A methionine on one helix of the target, an oxidoreductase from Alphaproteobacteria, sat where two loops of a nanobody met. Beside it lay more hydrophobic helix surface and a β-strand with its backbone available for pairing. All structures and outcomes described here were computed, and none was measured in an experiment.

Target sequence: MVDHLRQADDAVLINVTSGLAFVPMPKAATYSATKAAIHSYTVSLRKLLADQVEVIELAPPGVQTELTPGQSHREGYMPLYDFITESMAQFAQDPTPEEVLVENVKPLRHAEKDGSFDQKLEMIASR

Starting nanobody: QVQLQESGGGLVQAGGSLRLSCAASGNISSYFFEGWYRQAPGKEREFVASIILNYPPVYADSVKGRFTISRDNAKNTVYLQMNSLKPEDTAVYYCAVVPIDGYNPYHLYLYWGQGTQVTVSS

Predicted starting complex, target first:
């Protein structure tokens, strides 16, 4: 996979993480841990492939989809259409941001930097 | 492997029409996103139009009402019909697609076409 991408000038690898990579959900601990691992892996890949393949992290918030039962109508989840629209608009930027973040995910993505990690963790843990 | 081939660009007078085509190779039957972007000399690339899953198409304000995006599933091709063209529409037009890869929750691929030049003379 990676070697194939290194030979293609017209492909971008998008690694899909989550806001939960940055502030975990205790009731979804394995999912959160998996997304944190993908974030760490993406950071390494970007360094290793810097001159060959563009590597972008896409970190969704909760997104309403029909691909997961019950997710298309969850309150507080962002509609899939809105998520794709806001995310793909950022690919117009040159260069594309290394992390493509919709506004709804930024509170989680930046929680540690902003000093709100414990607050966000408590909020997510009550769910 | 996915390769995209744009065609249909060219020189046209203001007020004219062009239809761009983006044909995808490979075993792709469905997409999260299919879209067109454009970049004029000295400007940032900008979004033009997209089809997202089965939702109604989205258009940039600057082209709404003049451009129409559509898909031919049998030919695995997305089209951009451009009517009432203006000199400001002069740009290289790129198609981009994000295929659905089954139940792979970990990564997606964005594929860019090589671009097709559209030149609208006044």
């Amino acid at each position: 996979m990676v070697d194939h991408l290194r030979q293609a000038d017209d492909a971008v690898l998008i690694n899909v993480t989550s806001g939960l990579a940055f502030v975990p959900m205790p009731k979804a601990a394995t999912y959160s841990a998996t997304k944190a691992a993908i974030h760490s892996y993406t950071v390494s890949l970007r360094k290793l492939l810097a001159d060959q393949v563009e590597v972008i992290e896409l970190a969704p918030p909760g997104v309403q989809t029909e691909l997961t039962p019950g997710q298309s109508h969850r309150e507080g989840y962002m509609p899939l259409y809105d998520f794709i629209t806001e995310s793909m608009a950022q690919f117009a930027q040159d260069p594309t941001p290394e992390e493509v973040l919709v506004e709804n995910v930024k509170p989680l993505r930046h929680a540690e930097k902003d000093g709100s990690f414990d607050q966000k963790l408590e909020m997510i843990a009550s769910r | 492997q996915v390769q995209l081939q744009e065609s249909g660009g060219g020189l046209v007078q203001a007020g004219g029409s062009l239809r761009l085509s983006c044909a995808a190779s490979g075993n792709i039957s469905s997409y999260f996103f299919e879209g067109w972007y454009r970049q004029a000399p000295g400007k940032e690339r900008e979004f033009v139009a997209s089809i997202i899953l089965n939702y109604p198409p989205v258009y940039a304000d600057s082209v709404k009402g003049r451009f129409t995006i559509s898909r031919d599933n049998a030919k695995n091709t997305v089209y951009l019909q451009m009517n009432s063209l203006k000199p400001e529409d002069t740009a290289v037009y790129y198609c981009a697609v994000v295929p659905i890869d089954g139940y792979n929750p970990y990564h997606l691929y964005l594929y860019w076409g090589q671009g097709t030049q559209v030149t609208v003379s006044s």

Residues are numbered sequentially along each chain, not by an antibody scheme. At the start, binder Y106, L108 and L110 in CDR3 and framework W112 made backbone hydrogen bonds with target V16, I14, V12 and D10, respectively. Binder F33 in CDR1 and I52, L53 and Y55 in CDR2 covered the helical face from target L80 to the methionine, M88. Each step mutated the parent, meaning the best design up to that point.

After Y106D/H107T, the predicted affinity for the target was higher. Binder Y106 had rested against target T34 and I38. The aspartate kept the I38 contact and the backbone bond to V16, and added a salt bridge to target K35. Binder T107 only grazed target L13, on which the histidine had leaned. Charge pairing was a plausible source of the gain, although the mutations were not separated. Both were carried forward.

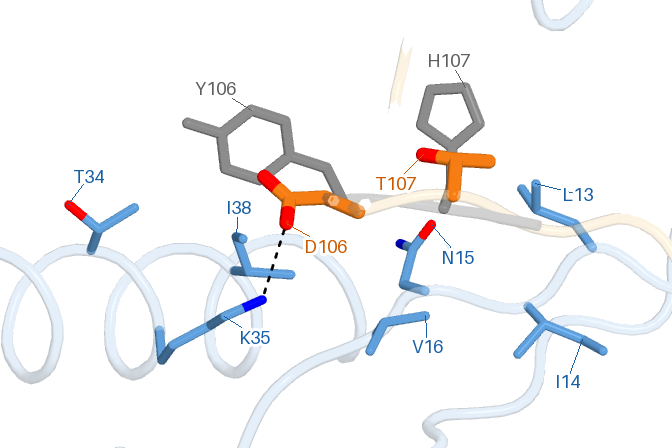
Y106D/H107T near target L13, V16, K35 and I38, with old side chains in gray, new ones in orange and target residues in blue. Throughout, dashed lines are the polar contacts of just the one model drawn; the text follows the consensus of the predictions, so the two can differ.

The Y111P variant's modelled affinity appeared far lower than the parent's. Binder Y111 had lain against target A11, whereas the proline found no steady contact and the nanobody sat in a different orientation. Proline restricts the backbone, so it probably distorted the paired stretch of CDR3. The parent was kept.

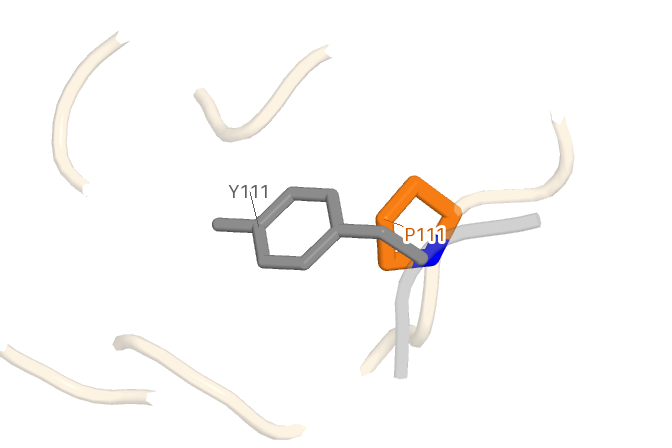
Y111P, with no target residue near enough to be drawn.

The CDR3 mutations L110V/Y111H greatly weakened predicted binding and were dropped. Binder L110 had nestled among target V12, M88 and F91, with Y111 on A11, but the variant could not be placed with confidence. Valine may have been too short to reach from strand to helix, though the histidine could also have contributed.

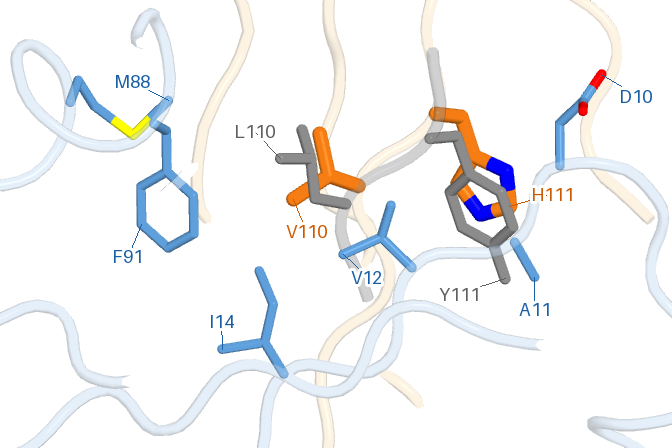
L110V/Y111H beside target A11, V12, M88 and F91.

The outcome of P56E/L110N was a much less stable modelled complex. Binder P56 in CDR2 had only brushed target Y81, while L110 had occupied the hydrophobic patch. No reliable arrangement emerged, and the parent stood. A polar amide facing target M88 and F91 seemed the likelier cause, but the glutamate could not be excluded.

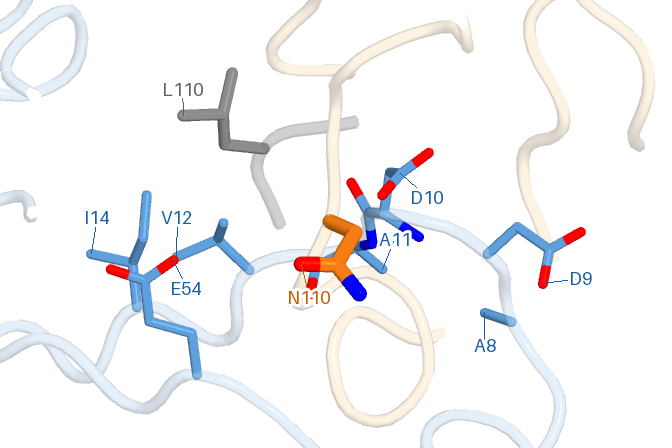
L110N overlaid on the parent's pose, with target D10, A11, V12 and I14.

With Y55R/L108I, recognition of the target was predicted to improve. In CDR2, R55 preserved the tyrosine's contact with target Y81 and added a salt bridge to E66, as arginine's long stem and charged tip allow. Binder I108 kept the leucine's backbone bond to target I14 and its packing against I14 and V16, while binder V58 lost touch with Y81. The new charge pair or isoleucine's preference for strands could have helped. This variant became the parent.

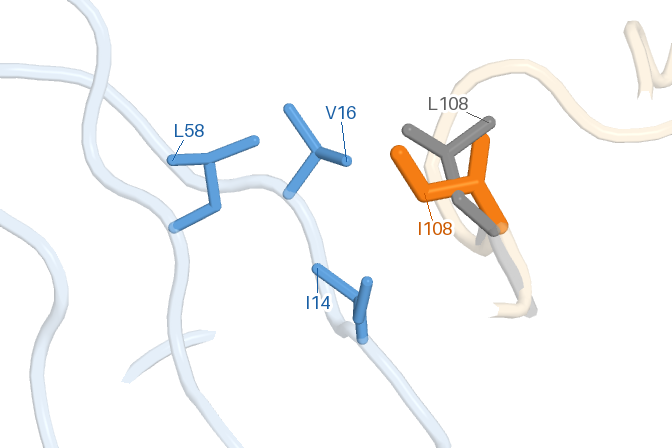
L108I among target I14, V16 and L58.

After E34I/T107V, the computed affinity was lower, and neither mutation was kept. Position 34 in CDR1 had no steady target contact before or after. Binder T107, by then resting on target M1 and L13, gave way to a valine that merely skimmed the strand. Binder I52 lost target T85 and L53 lost L80 and I84, although framework Y37 gained M88. Replacing E34 might have shifted the loops indirectly, but its share was unknown.

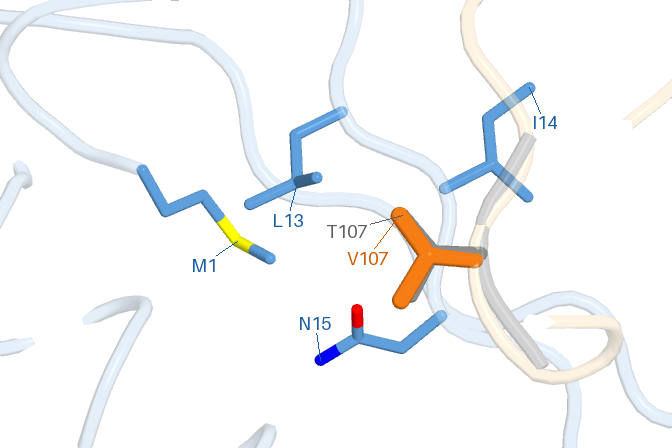
T107V next to target M1, L13, I14 and N15.

The T107Q/L110N variant seemed to have far lower predicted affinity than the parent and was discarded. Binder T107 had touched target M1 and L13, and L110 had lain among V12, M88 and F91, but the new complex was too uncertain to interpret. Asparagine at 110 had now fared badly with two different partners, suggesting that this patch disfavored a polar side chain.

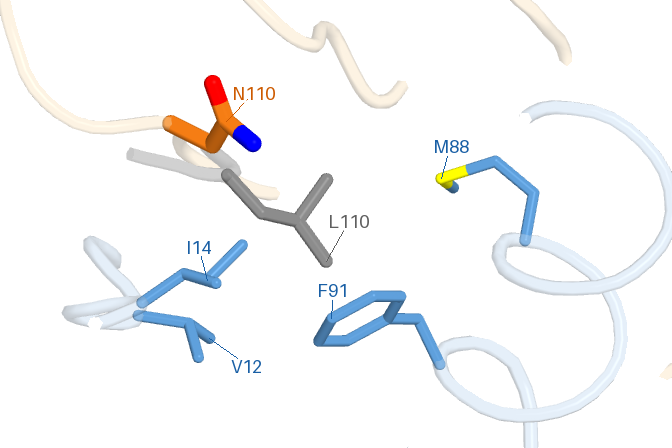
L110N overlaid on the parent's pose, with target V12, I14, M88 and F91.

The single mutation V98L strengthened predicted binding and was adopted. This CDR3 residue went from lightly touching target M88 to lightly touching I14, while binder L110 stopped packing against target V12. The contacts did not explain the gain.

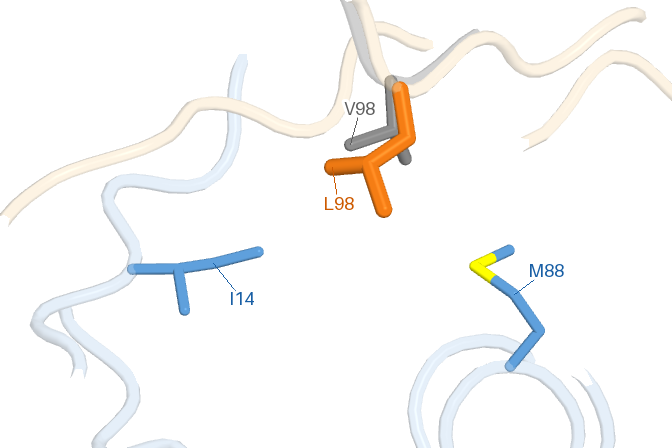
V98L with target I14 and M88.

The effect of D106Y/L110F was to destabilize the modelled complex, and the pair was set aside. Restoring the tyrosine removed the salt bridge to target K35. Binder F110 held its backbone bond and touched target V12 and I14 as well as M88 and F91. In the framework, Y37 and Q39 gained hydrogen bonds to the target, while W112 left target A92. Added contacts thus did not guarantee a better design, and either the lost charge or the bulkier ring may have outweighed them.

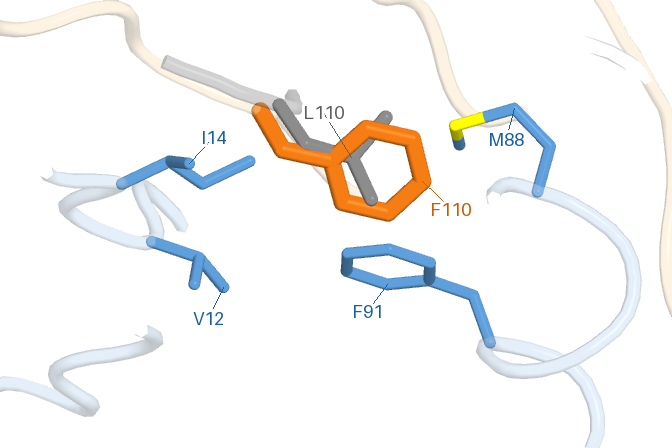
L110F among target V12, I14, M88 and F91.

With I108E/L110F, recognition was expected to deteriorate severely, and no trustworthy placement emerged. Binder I108 had lain against target I14 and V16, where a carboxylate would have to shed water without a compensating charge. Since F110 had still allowed a defined complex in the previous step, the glutamate was the stronger suspect. The parent remained.

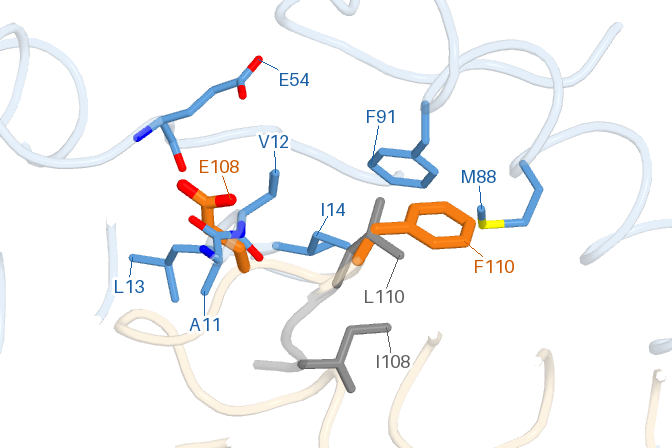
I108E/L110F overlaid on the parent's pose, with target V12, I14, M88 and F91.

After I52Y, the predicted affinity was much lower, so the isoleucine stayed. This CDR2 residue had fitted against target Y81, I84 and T85. The tyrosine kept the first two but lost T85, and binder L53 came away from target L80 and I84. The larger ring probably pushed its neighbor off the helix.

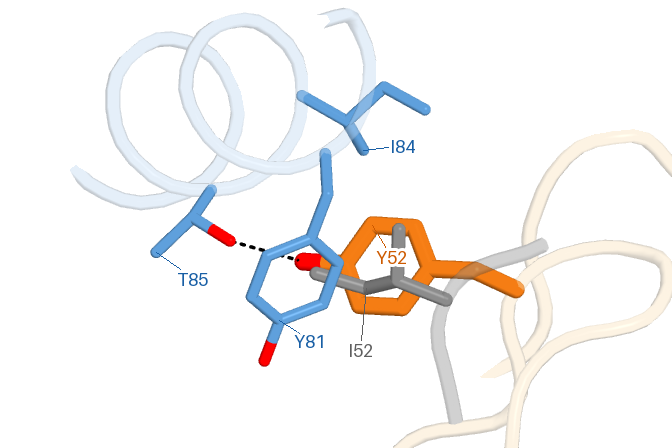
I52Y against target Y81, I84 and T85.

Compared with the parent, the L53H/I108E variant appeared to have far lower computed affinity, and it was rejected. Binder L53 had covered target L80, Y81 and I84, and I108 had covered I14 and V16, but the variant found no dependable position. Both mutations brought polar groups to hydrophobic surfaces, so either could have been responsible.

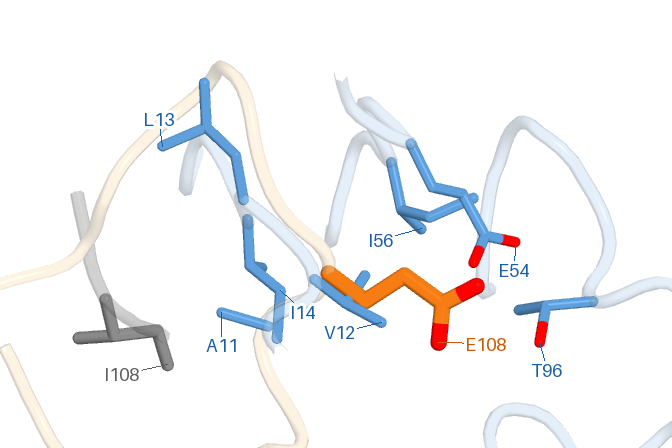
I108E overlaid on the parent's pose, with target V12, L13, I14 and I56.

In CDR1, F32L left predicted binding about as it was, and the parent was retained. Both side chains rested on target I84, which suggested that this contact did not need an aromatic ring.

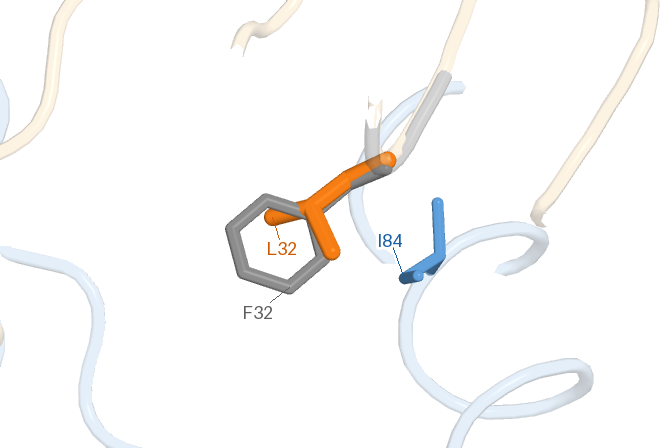
F32L beside target I84.

The outcome of D106E was a modelled complex of about the same stability, and the aspartate stayed. The glutamate kept the backbone bond to target V16 and the contact with I38 but lacked the salt bridge to K35. That particular bridge therefore seemed dispensable, although a negative charge near the lysine may still have helped.

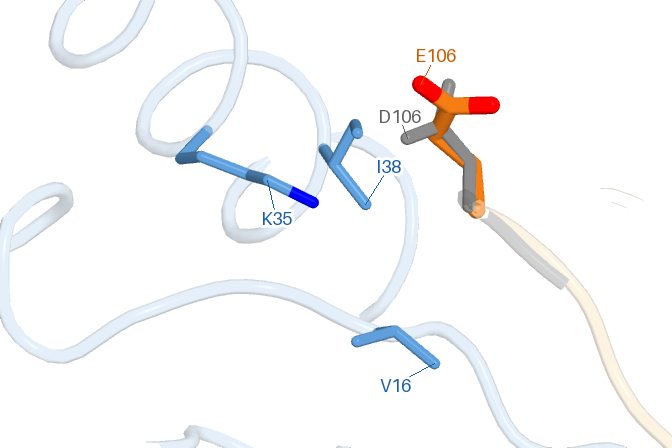
D106E near target V16, K35 and I38.

With I52Y/Y109H, recognition was predicted to deteriorate sharply, and both mutations were dropped. In CDR3, H109 leaned on target L13 as the tyrosine had. Binder Y52 exchanged target T85 for L80, and L53 again lost L80 and I84. Since I52Y alone had been very costly, it probably accounted for much of the loss.

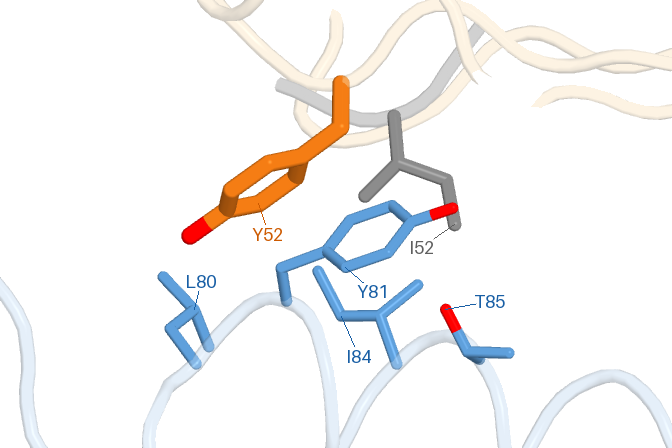
I52Y among target L80, Y81, I84 and T85.

The best design carried Y55R/V98L/Y106D/H107T/L108I. Its interface was modelled with confidence, and it was predicted to bind far better than the starting nanobody.

Final nanobody: QVQLQESGGGLVQAGGSLRLSCAASGNISSYFFEGWYRQAPGKEREFVASIILNRPPVYADSVKGRFTISRDNAKNTVYLQMNSLKPEDTAVYYCAVLPIDGYNPDTIYLYWGQGTQVTVSS

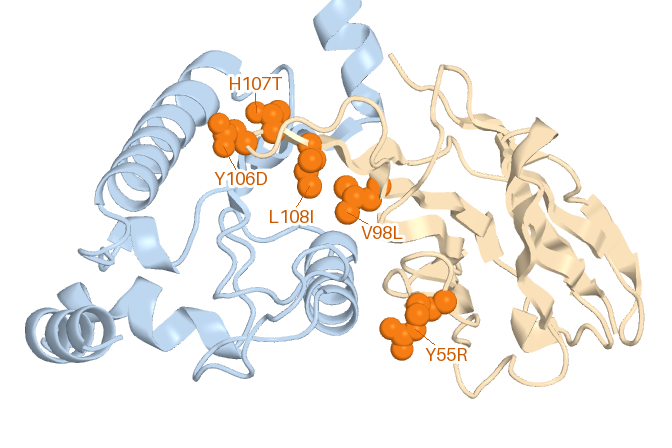
The final complex, with the target in pale blue, the binder in pale orange and the mutated side chains as orange spheres.

The predictions favored a binder that paired its backbone with target D10, V12, I14 and V16 while covering the adjacent hydrophobic surface. That meant an aliphatic side chain at binder 108 against target I14 and V16, and leucine at 110 against M88 and F91. Either acidic residue suited binder 106 near target K35, and leucine outperformed valine at 98 for unclear reasons. On the helix, binder F33, I52 and L53 supplied hydrophobic packing, and position 32 accepted leucine or phenylalanine. Binder R55 stayed on target Y81, though its salt bridge to E66 was absent from the final model.

The clearest things to avoid in the binder were proline at 111 and tyrosine at 52, each predicted to be very costly on its own. Asparagine, valine or phenylalanine at 110 and glutamate at 108 also looked unfavorable, although each was seen only alongside another mutation.